Designing a minibinder against a peptidase domain protein

The target was Peptidase S24/S26A/S26B/S26C domain-containing protein.

Target sequence: MGWATGYITKLRAGQVVSFRPRGNSMSPRIESGQLCTVEPVDPRDIRPGDIVLCKVRGTEYLHFVKSVQDGRFQIGNNRGHINGWVGQNAIFGRLVRVEA

Starting binder sequence: QNAPEKFVDALKDAGLKDALDILKDAFKNGKFDMKTPDKLDDIIDKSKNKKVAKAYDNFLDEFYKGKKEKVKKIMKKLLQ

Modelled complex:
Amino acid sequence: MGWATGYITKLRAGQVVSFRPRGNSMSPRIESGQLCTVEPVDPRDIRPGDIVLCKVRGTEYLHFVKSVQDGRFQIGNNRGHINGWVGQNAIFGRLVRVEA
Amino acid sequence: QNAPEKFVDALKDAGLKDALDILKDAFKNGKFDMKTPDKLDDIIDKSKNKKVAKAYDNFLDEFYKGKKEKVKKIMKKLLQ
């Protein structure tokens, strides 16, 4: 059970979600408490630079796709930390809007 | 010690025979595809072993960053 479990369930059902994540790991791209809107995404459309709601080694993140290779994705924050490489089934949605 | 050796050693130390079998089959037959990493992801995530997870991520990084043929040769030798 993690902070995004409910959002992931909705995204898997094809629903758009919005929420206000906390933390500074994506600053200044996403500041703590900004309203983030995430849409379901076909993982084949994901490119480096996209921000995705994903799960890496059991932890849920809203982080950058740093690299794409052979249909797999390297996930990392905006502070230089790399979370790891994940497959398509670990990506649940793509960030489409950040608001105050 | 290189990232493939560290990964294989970490799997052995953790007793993850299923993961070793998957790797052996994949590299013996030249079939490291998208489904092979998905199977490994599942086994490694369920193991809750941080050393294995780190070694796996380093192995994948080396494999995907343009060193595929070097990694294939090393793995075939390690998993004979």

All the structures and binding effects described here were predicted by computation, and none was measured.

The first round tried L60Y in the binder's fourth helix, and it ranked worse than the starting design. Leu60 had rested against the target's Trp85, whereas the tyrosine version could not be placed on the target with confidence. A larger ring with a polar tip may have fitted poorly beside the tryptophan.

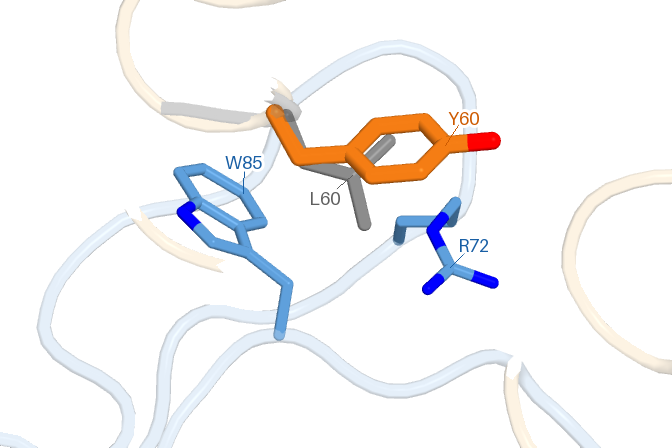
L60Y with the old side chain in gray, the new one in orange, and target residues Arg72 and Trp85 in blue. The close-ups each come from a single predicted structure, whose polar contacts are dashed; the description keeps to bonds found in a majority of the models.

K65L, further along that helix, left predicted binding essentially unchanged. Lys65 had only grazed the target's Gln74 and Trp85, and leucine settled against Trp85. A hydrophobic side chain suits an aromatic neighbor, but the contact brought no clear gain, so the starting design remained the current lead.

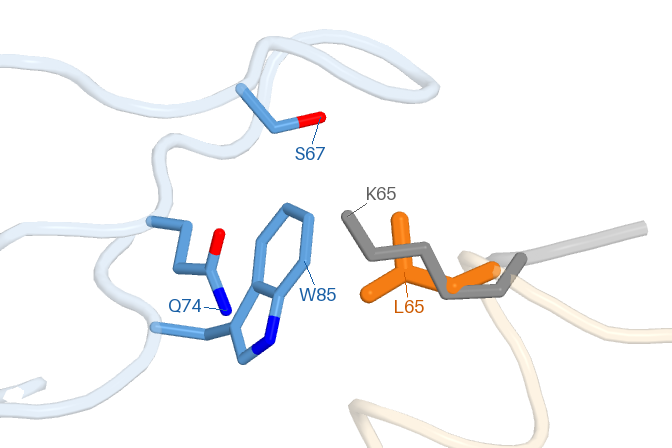
K65L beside the target's Ser67, Gln74 and Trp85.

Round three combined Y56V+K65R, both in helix 4, and predicted affinity was lower. The binder's Tyr56 had lain against the target's Arg57, while Lys65 had made only glancing contact. Losing an aromatic partner for the arginine was one possible cause, but the variant gave no reliable model of the complex, and neither change could be blamed alone.

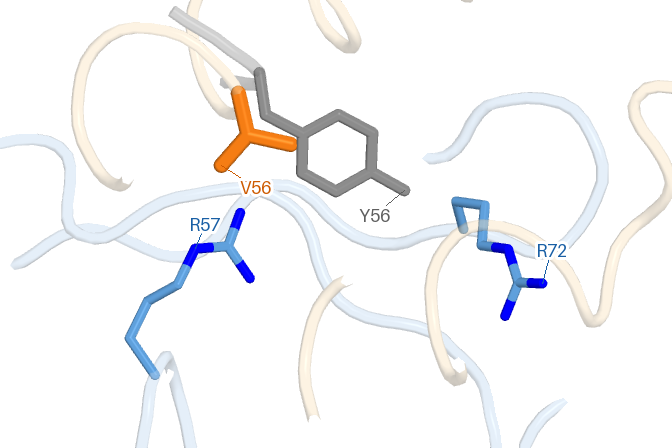
Y56V with the target's Arg57 and Arg72.

With K65H, the design ranked about level with the current lead. Histidine sat against the target's Trp85 and made a hydrogen bond to its Ser67, while the binder's Tyr64 lost a hydrogen bond to target Arg72. The gains and the loss may have offset each other, and the change was not kept.

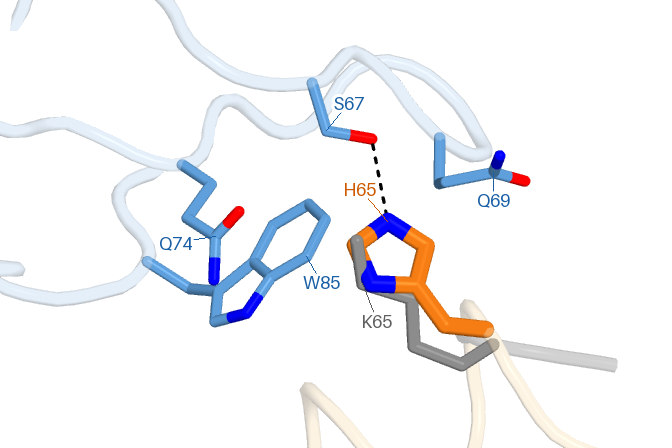
K65H among target residues Ser67, Gln69, Gln74 and Trp85.

Round five tested L60V, which reduced predicted binding and left the binder's placement uncertain. Valine is hydrophobic but shorter than leucine and less comfortable in a helix. Since tyrosine had also fared worse, leucine's particular size and shape seemed to matter for meeting the target's Trp85.

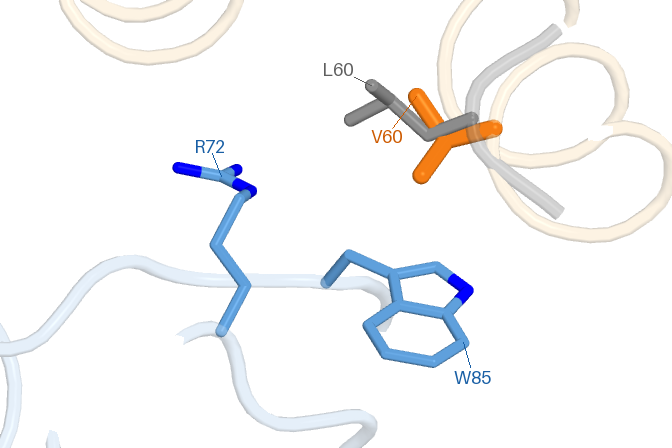
L60V with Arg72 and Trp85 of the target.

Predicted affinity decreased with Y64S, in helix 4. Tyr64 had touched the target's Gln69, Arg72 and Trp85, and had hydrogen bonded to that arginine. No dependable complex emerged with serine, which keeps a hydroxyl group but was probably too small to span this patch.

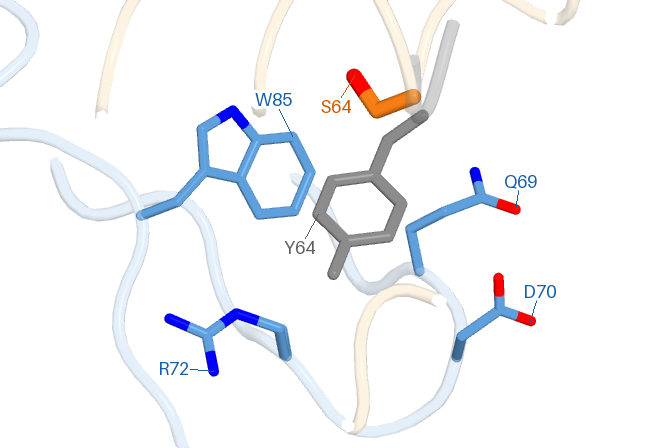
Y64S and the target's Gln69, Asp70, Arg72 and Trp85.

Round seven moved to helix 3 with D45Y, and the design ranked far worse. Asp45 had sat against the target's Arg57, placing a negative charge by a positive one. Tyrosine removed the charge and added bulk. Either could have hurt, though there was no trustworthy bound structure to inspect.

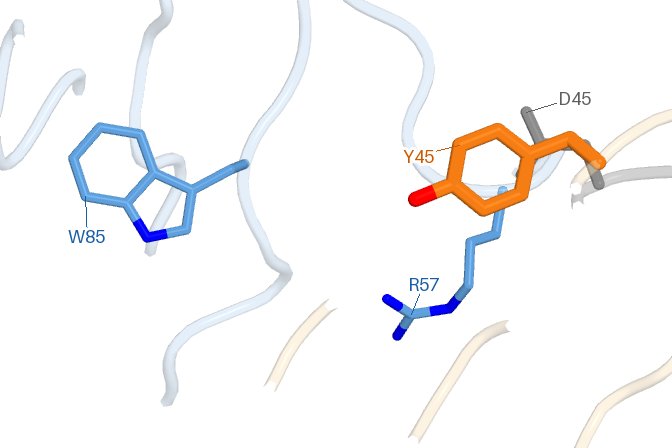
D45Y with target residues Arg57 and Trp85.

Next came P37E, also in helix 3, and predicted binding was reduced. Pro37 had nestled against the target's Arg72. Glutamate might seem a natural partner for arginine, yet this variant found no convincing position on the target. Perhaps the longer side chain crowded a spot where the binder's Asp38 and Asp41 already paired with that charge.

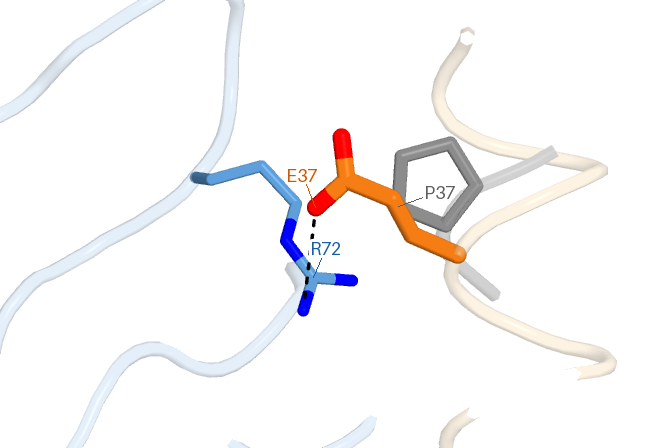
P37E next to the target's Arg72.

In round nine, D61T in helix 4 improved the modelled interface. Asp61 had hydrogen bonded to the target's Gln74 and Trp85, and threonine kept only the bond to Trp85. Nearby, the binder's Asp57 gained contact with target Gly84 and a hydrogen bond to the backbone of Trp85. The binder's Lys65 also closed in on that tryptophan, although Tyr64 lost its hydrogen bond to target Arg72. A compact, uncharged residue may have let the helix sit better against the target's strand. This design became the current lead.

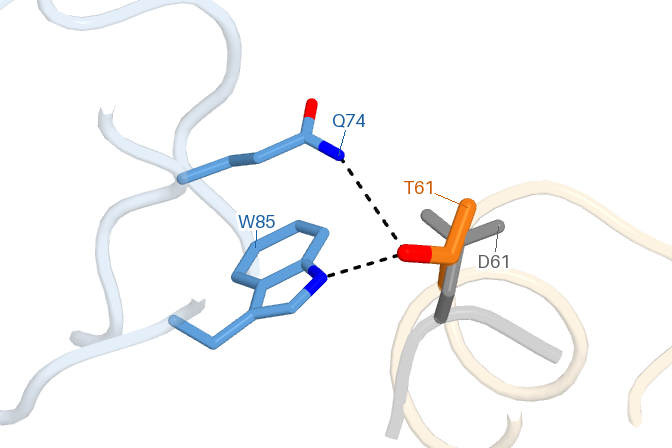
D61T with the target's Gln74 and Trp85.

Adding A53G in helix 4 increased predicted affinity, and the change was carried forward with D61T. Alanine and glycine alike only brushed the target's Arg57, so the contacts did not explain the gain.

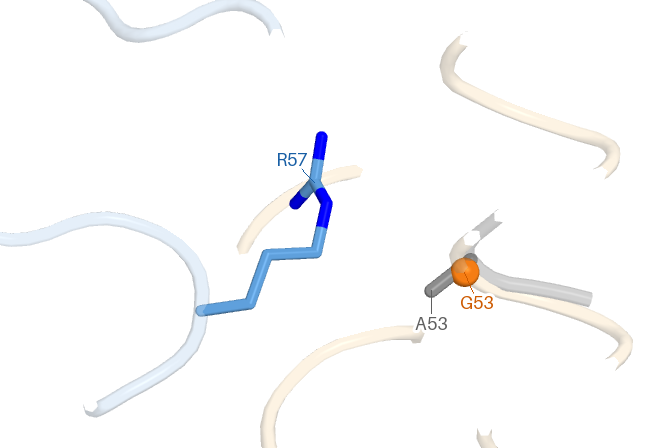
A53G near target residue Arg57.

Round eleven tried D45K, and predicted affinity was far lower. In the current lead, Asp45 formed a salt bridge with the target's Arg57, whereas lysine hardly reached that arginine or the adjacent Gly58. The binder's Asp41 lost its own salt bridge to Arg57, and Tyr56 lost its packing there. Charge repulsion probably contributed, and together with D45Y the result suggested that this position needed its negative charge.

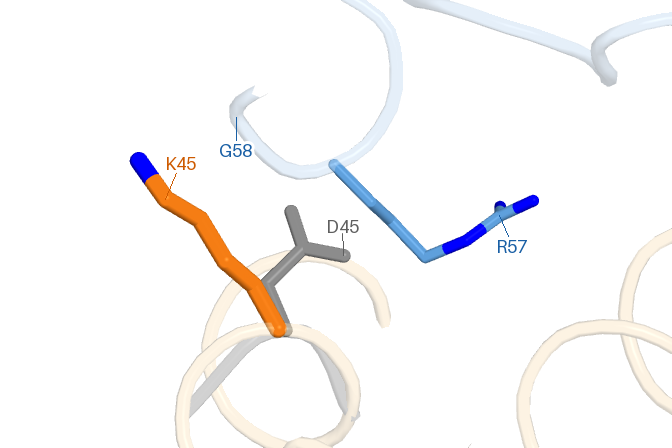
D45K with the target's Arg57 and Gly58.

The helix 4 pair Y56W+K65L ranked better and joined the current lead. Tryptophan at position 56 only skimmed the target's Arg57, against which tyrosine had packed. At position 65, lysine had by now been lying against target Ser67 and Trp85, and leucine lay against Gln69 and Trp85 instead. K65L alone had made little difference in round two, but that was on the starting design, so the gain could not be assigned to either change.

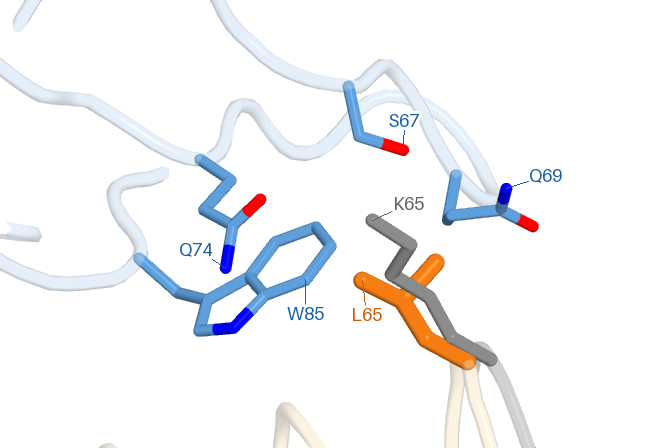
K65L amid the target's Ser67, Gln69, Gln74 and Trp85.

Y64K, in round thirteen, sharply reduced predicted binding. The tyrosine had been in contact with the target's Gln69, Asp70, Arg72 and Trp85, and with lysine the complex could not be modelled reliably. Lysine could in principle pair with Asp70, but it brings a positive charge near Arg72 and, like serine, has no ring. The broad aromatic surface was probably what both replacements lacked.

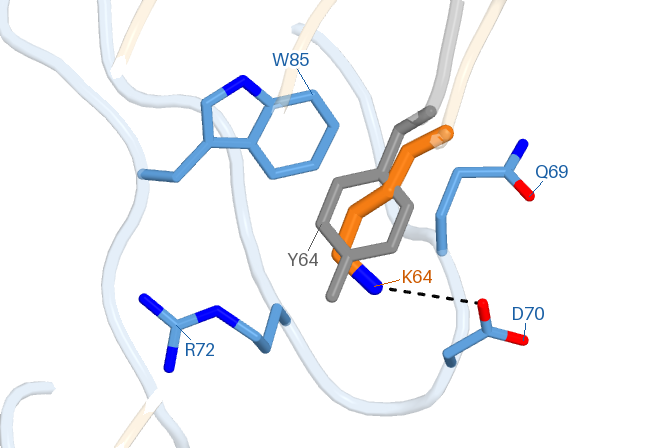
Y64K with target residues Gln69, Asp70, Arg72 and Trp85.

The modelled interface deteriorated with P37Q. Glutamine kept proline's contact with the target's Arg72 and added a hydrogen bond to it, while the binder's Met34 reached target Gly71. However, the binder's Asp41 and Asp45 lost their salt bridges to target Arg57. The longer side chain may have shifted helix 3, gaining a local bond at the expense of charge pairs further along.

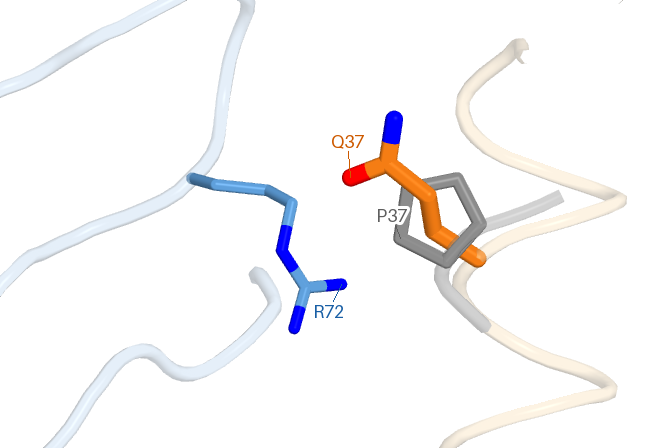
P37Q beside Arg72 of the target.

Round fifteen made P37A at the same position, and predicted affinity was higher. Alanine still sat against the target's Arg72, and the salt bridges to target Arg57 survived. The binder's Met34 gained contact with target Gly71 and Arg72, and its Tyr64 traded packing against Arg72 for a hydrogen bond to it. Set beside glutamate and glutamine, this suggested that a small side chain left its neighbors room to engage. The current lead now included P37A.

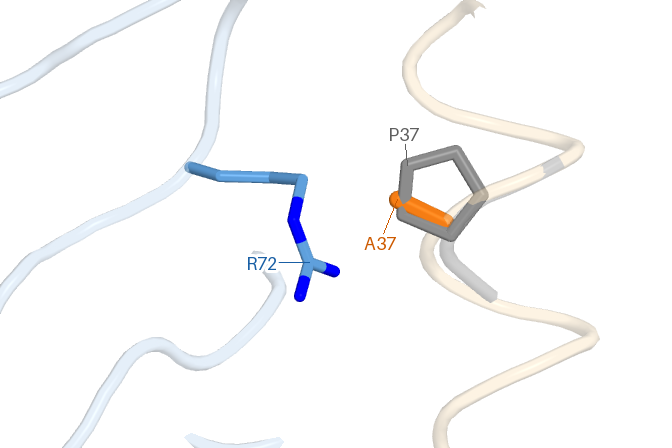
P37A with the target's Arg72.

With D57M+T61Y in helix 4, predicted affinity decreased steeply. The binder's Asp57 had formed a salt bridge with the target's Arg57, touched its Gly84 and hydrogen bonded to the backbone of its Trp85. Thr61 had hydrogen bonded to the same tryptophan. The changes removed a charge and added bulk where short polar residues had fitted, but no credible bound arrangement emerged, and their separate effects remained unknown.

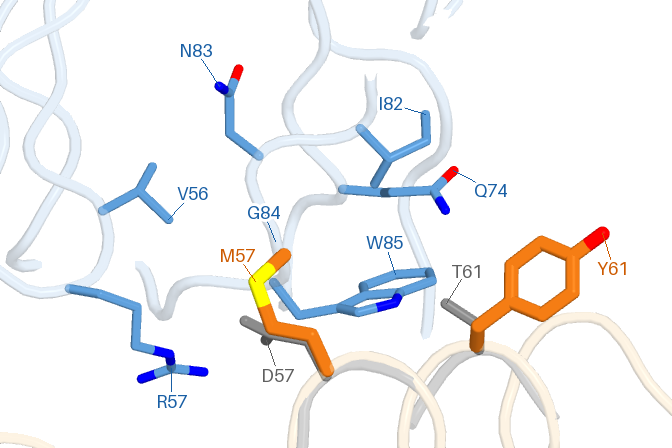
D57M+T61Y laid onto the earlier design's pose, with target residues including Arg57, Gln74, Gly84 and Trp85.

Round seventeen tested D38S in helix 3, and the modelled interface deteriorated badly. Asp38 had made a salt bridge with the target's Arg72, which the neutral serine scarcely reached. The binder's Tyr64 regained packing against that arginine, but Met34 lost it, and Asp41 lost its salt bridge to target Arg57. The charge pair at position 38 may therefore have helped hold the whole helix in place.

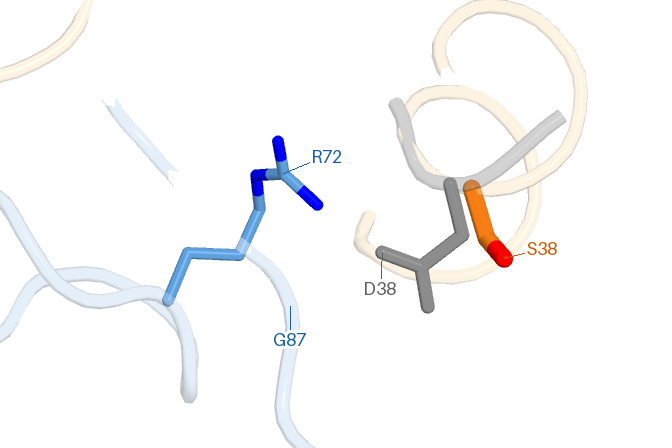
D38S with target residues Arg72 and Gly87.

The best design overall was the one from round fifteen, carrying P37A+A53G+Y56W+D61T+K65L. It ranked far better than the starting design, and its interface was predicted with confidence.

Final binder sequence: QNAPEKFVDALKDAGLKDALDILKDAFKNGKFDMKTADKLDDIIDKSKNKKVGKAWDNFLTEFYLGKKEKVKKIMKKLLQ

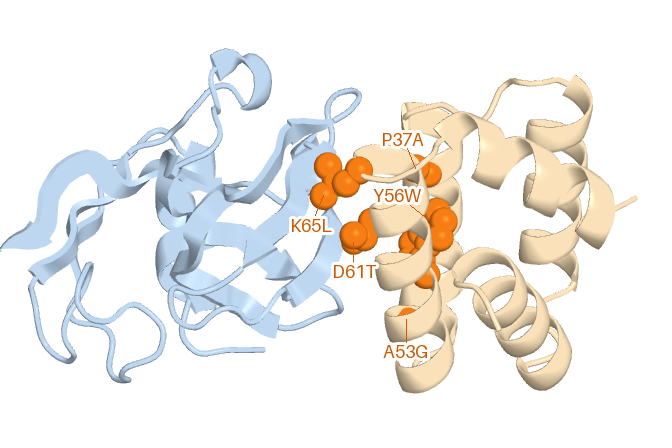
The whole final complex, with the target in pale blue, the binder in pale orange and the side chains that differ from the start as orange spheres.

Against this target, the predictions favored a binder that met the target's Arg57 and Arg72 with acidic side chains. On the binder, Asp38 paired with Arg72, Asp45 and Asp57 paired with Arg57, and Asp41 bridged the arginines. A small alanine did best at position 37, with the binder's Met34 lying against target Gly71 and Arg72. The binder's Lys68 supplied a positive partner for target Asp70, although Met34, Asp41 and Lys68 were never varied.

Around the target's Trp85, the predictions favored leucine at binder position 60, a compact hydrogen-bonding threonine at 61 and an aromatic tyrosine at 64. Position 65 was more tolerant, and its leucine improved the ranking only in the round that also introduced Trp56. Glycine was favored at 53 for no evident reason. The changes they disfavored were removing the negative charge at 38 or 45, putting a long polar side chain at 37, resizing Leu60, taking the ring from 64, and the combinations Y56V+K65R and D57M+T61Y. A new hydrogen bond was not enough to improve predicted binding when it came at the cost of the salt bridges to the target's Arg57.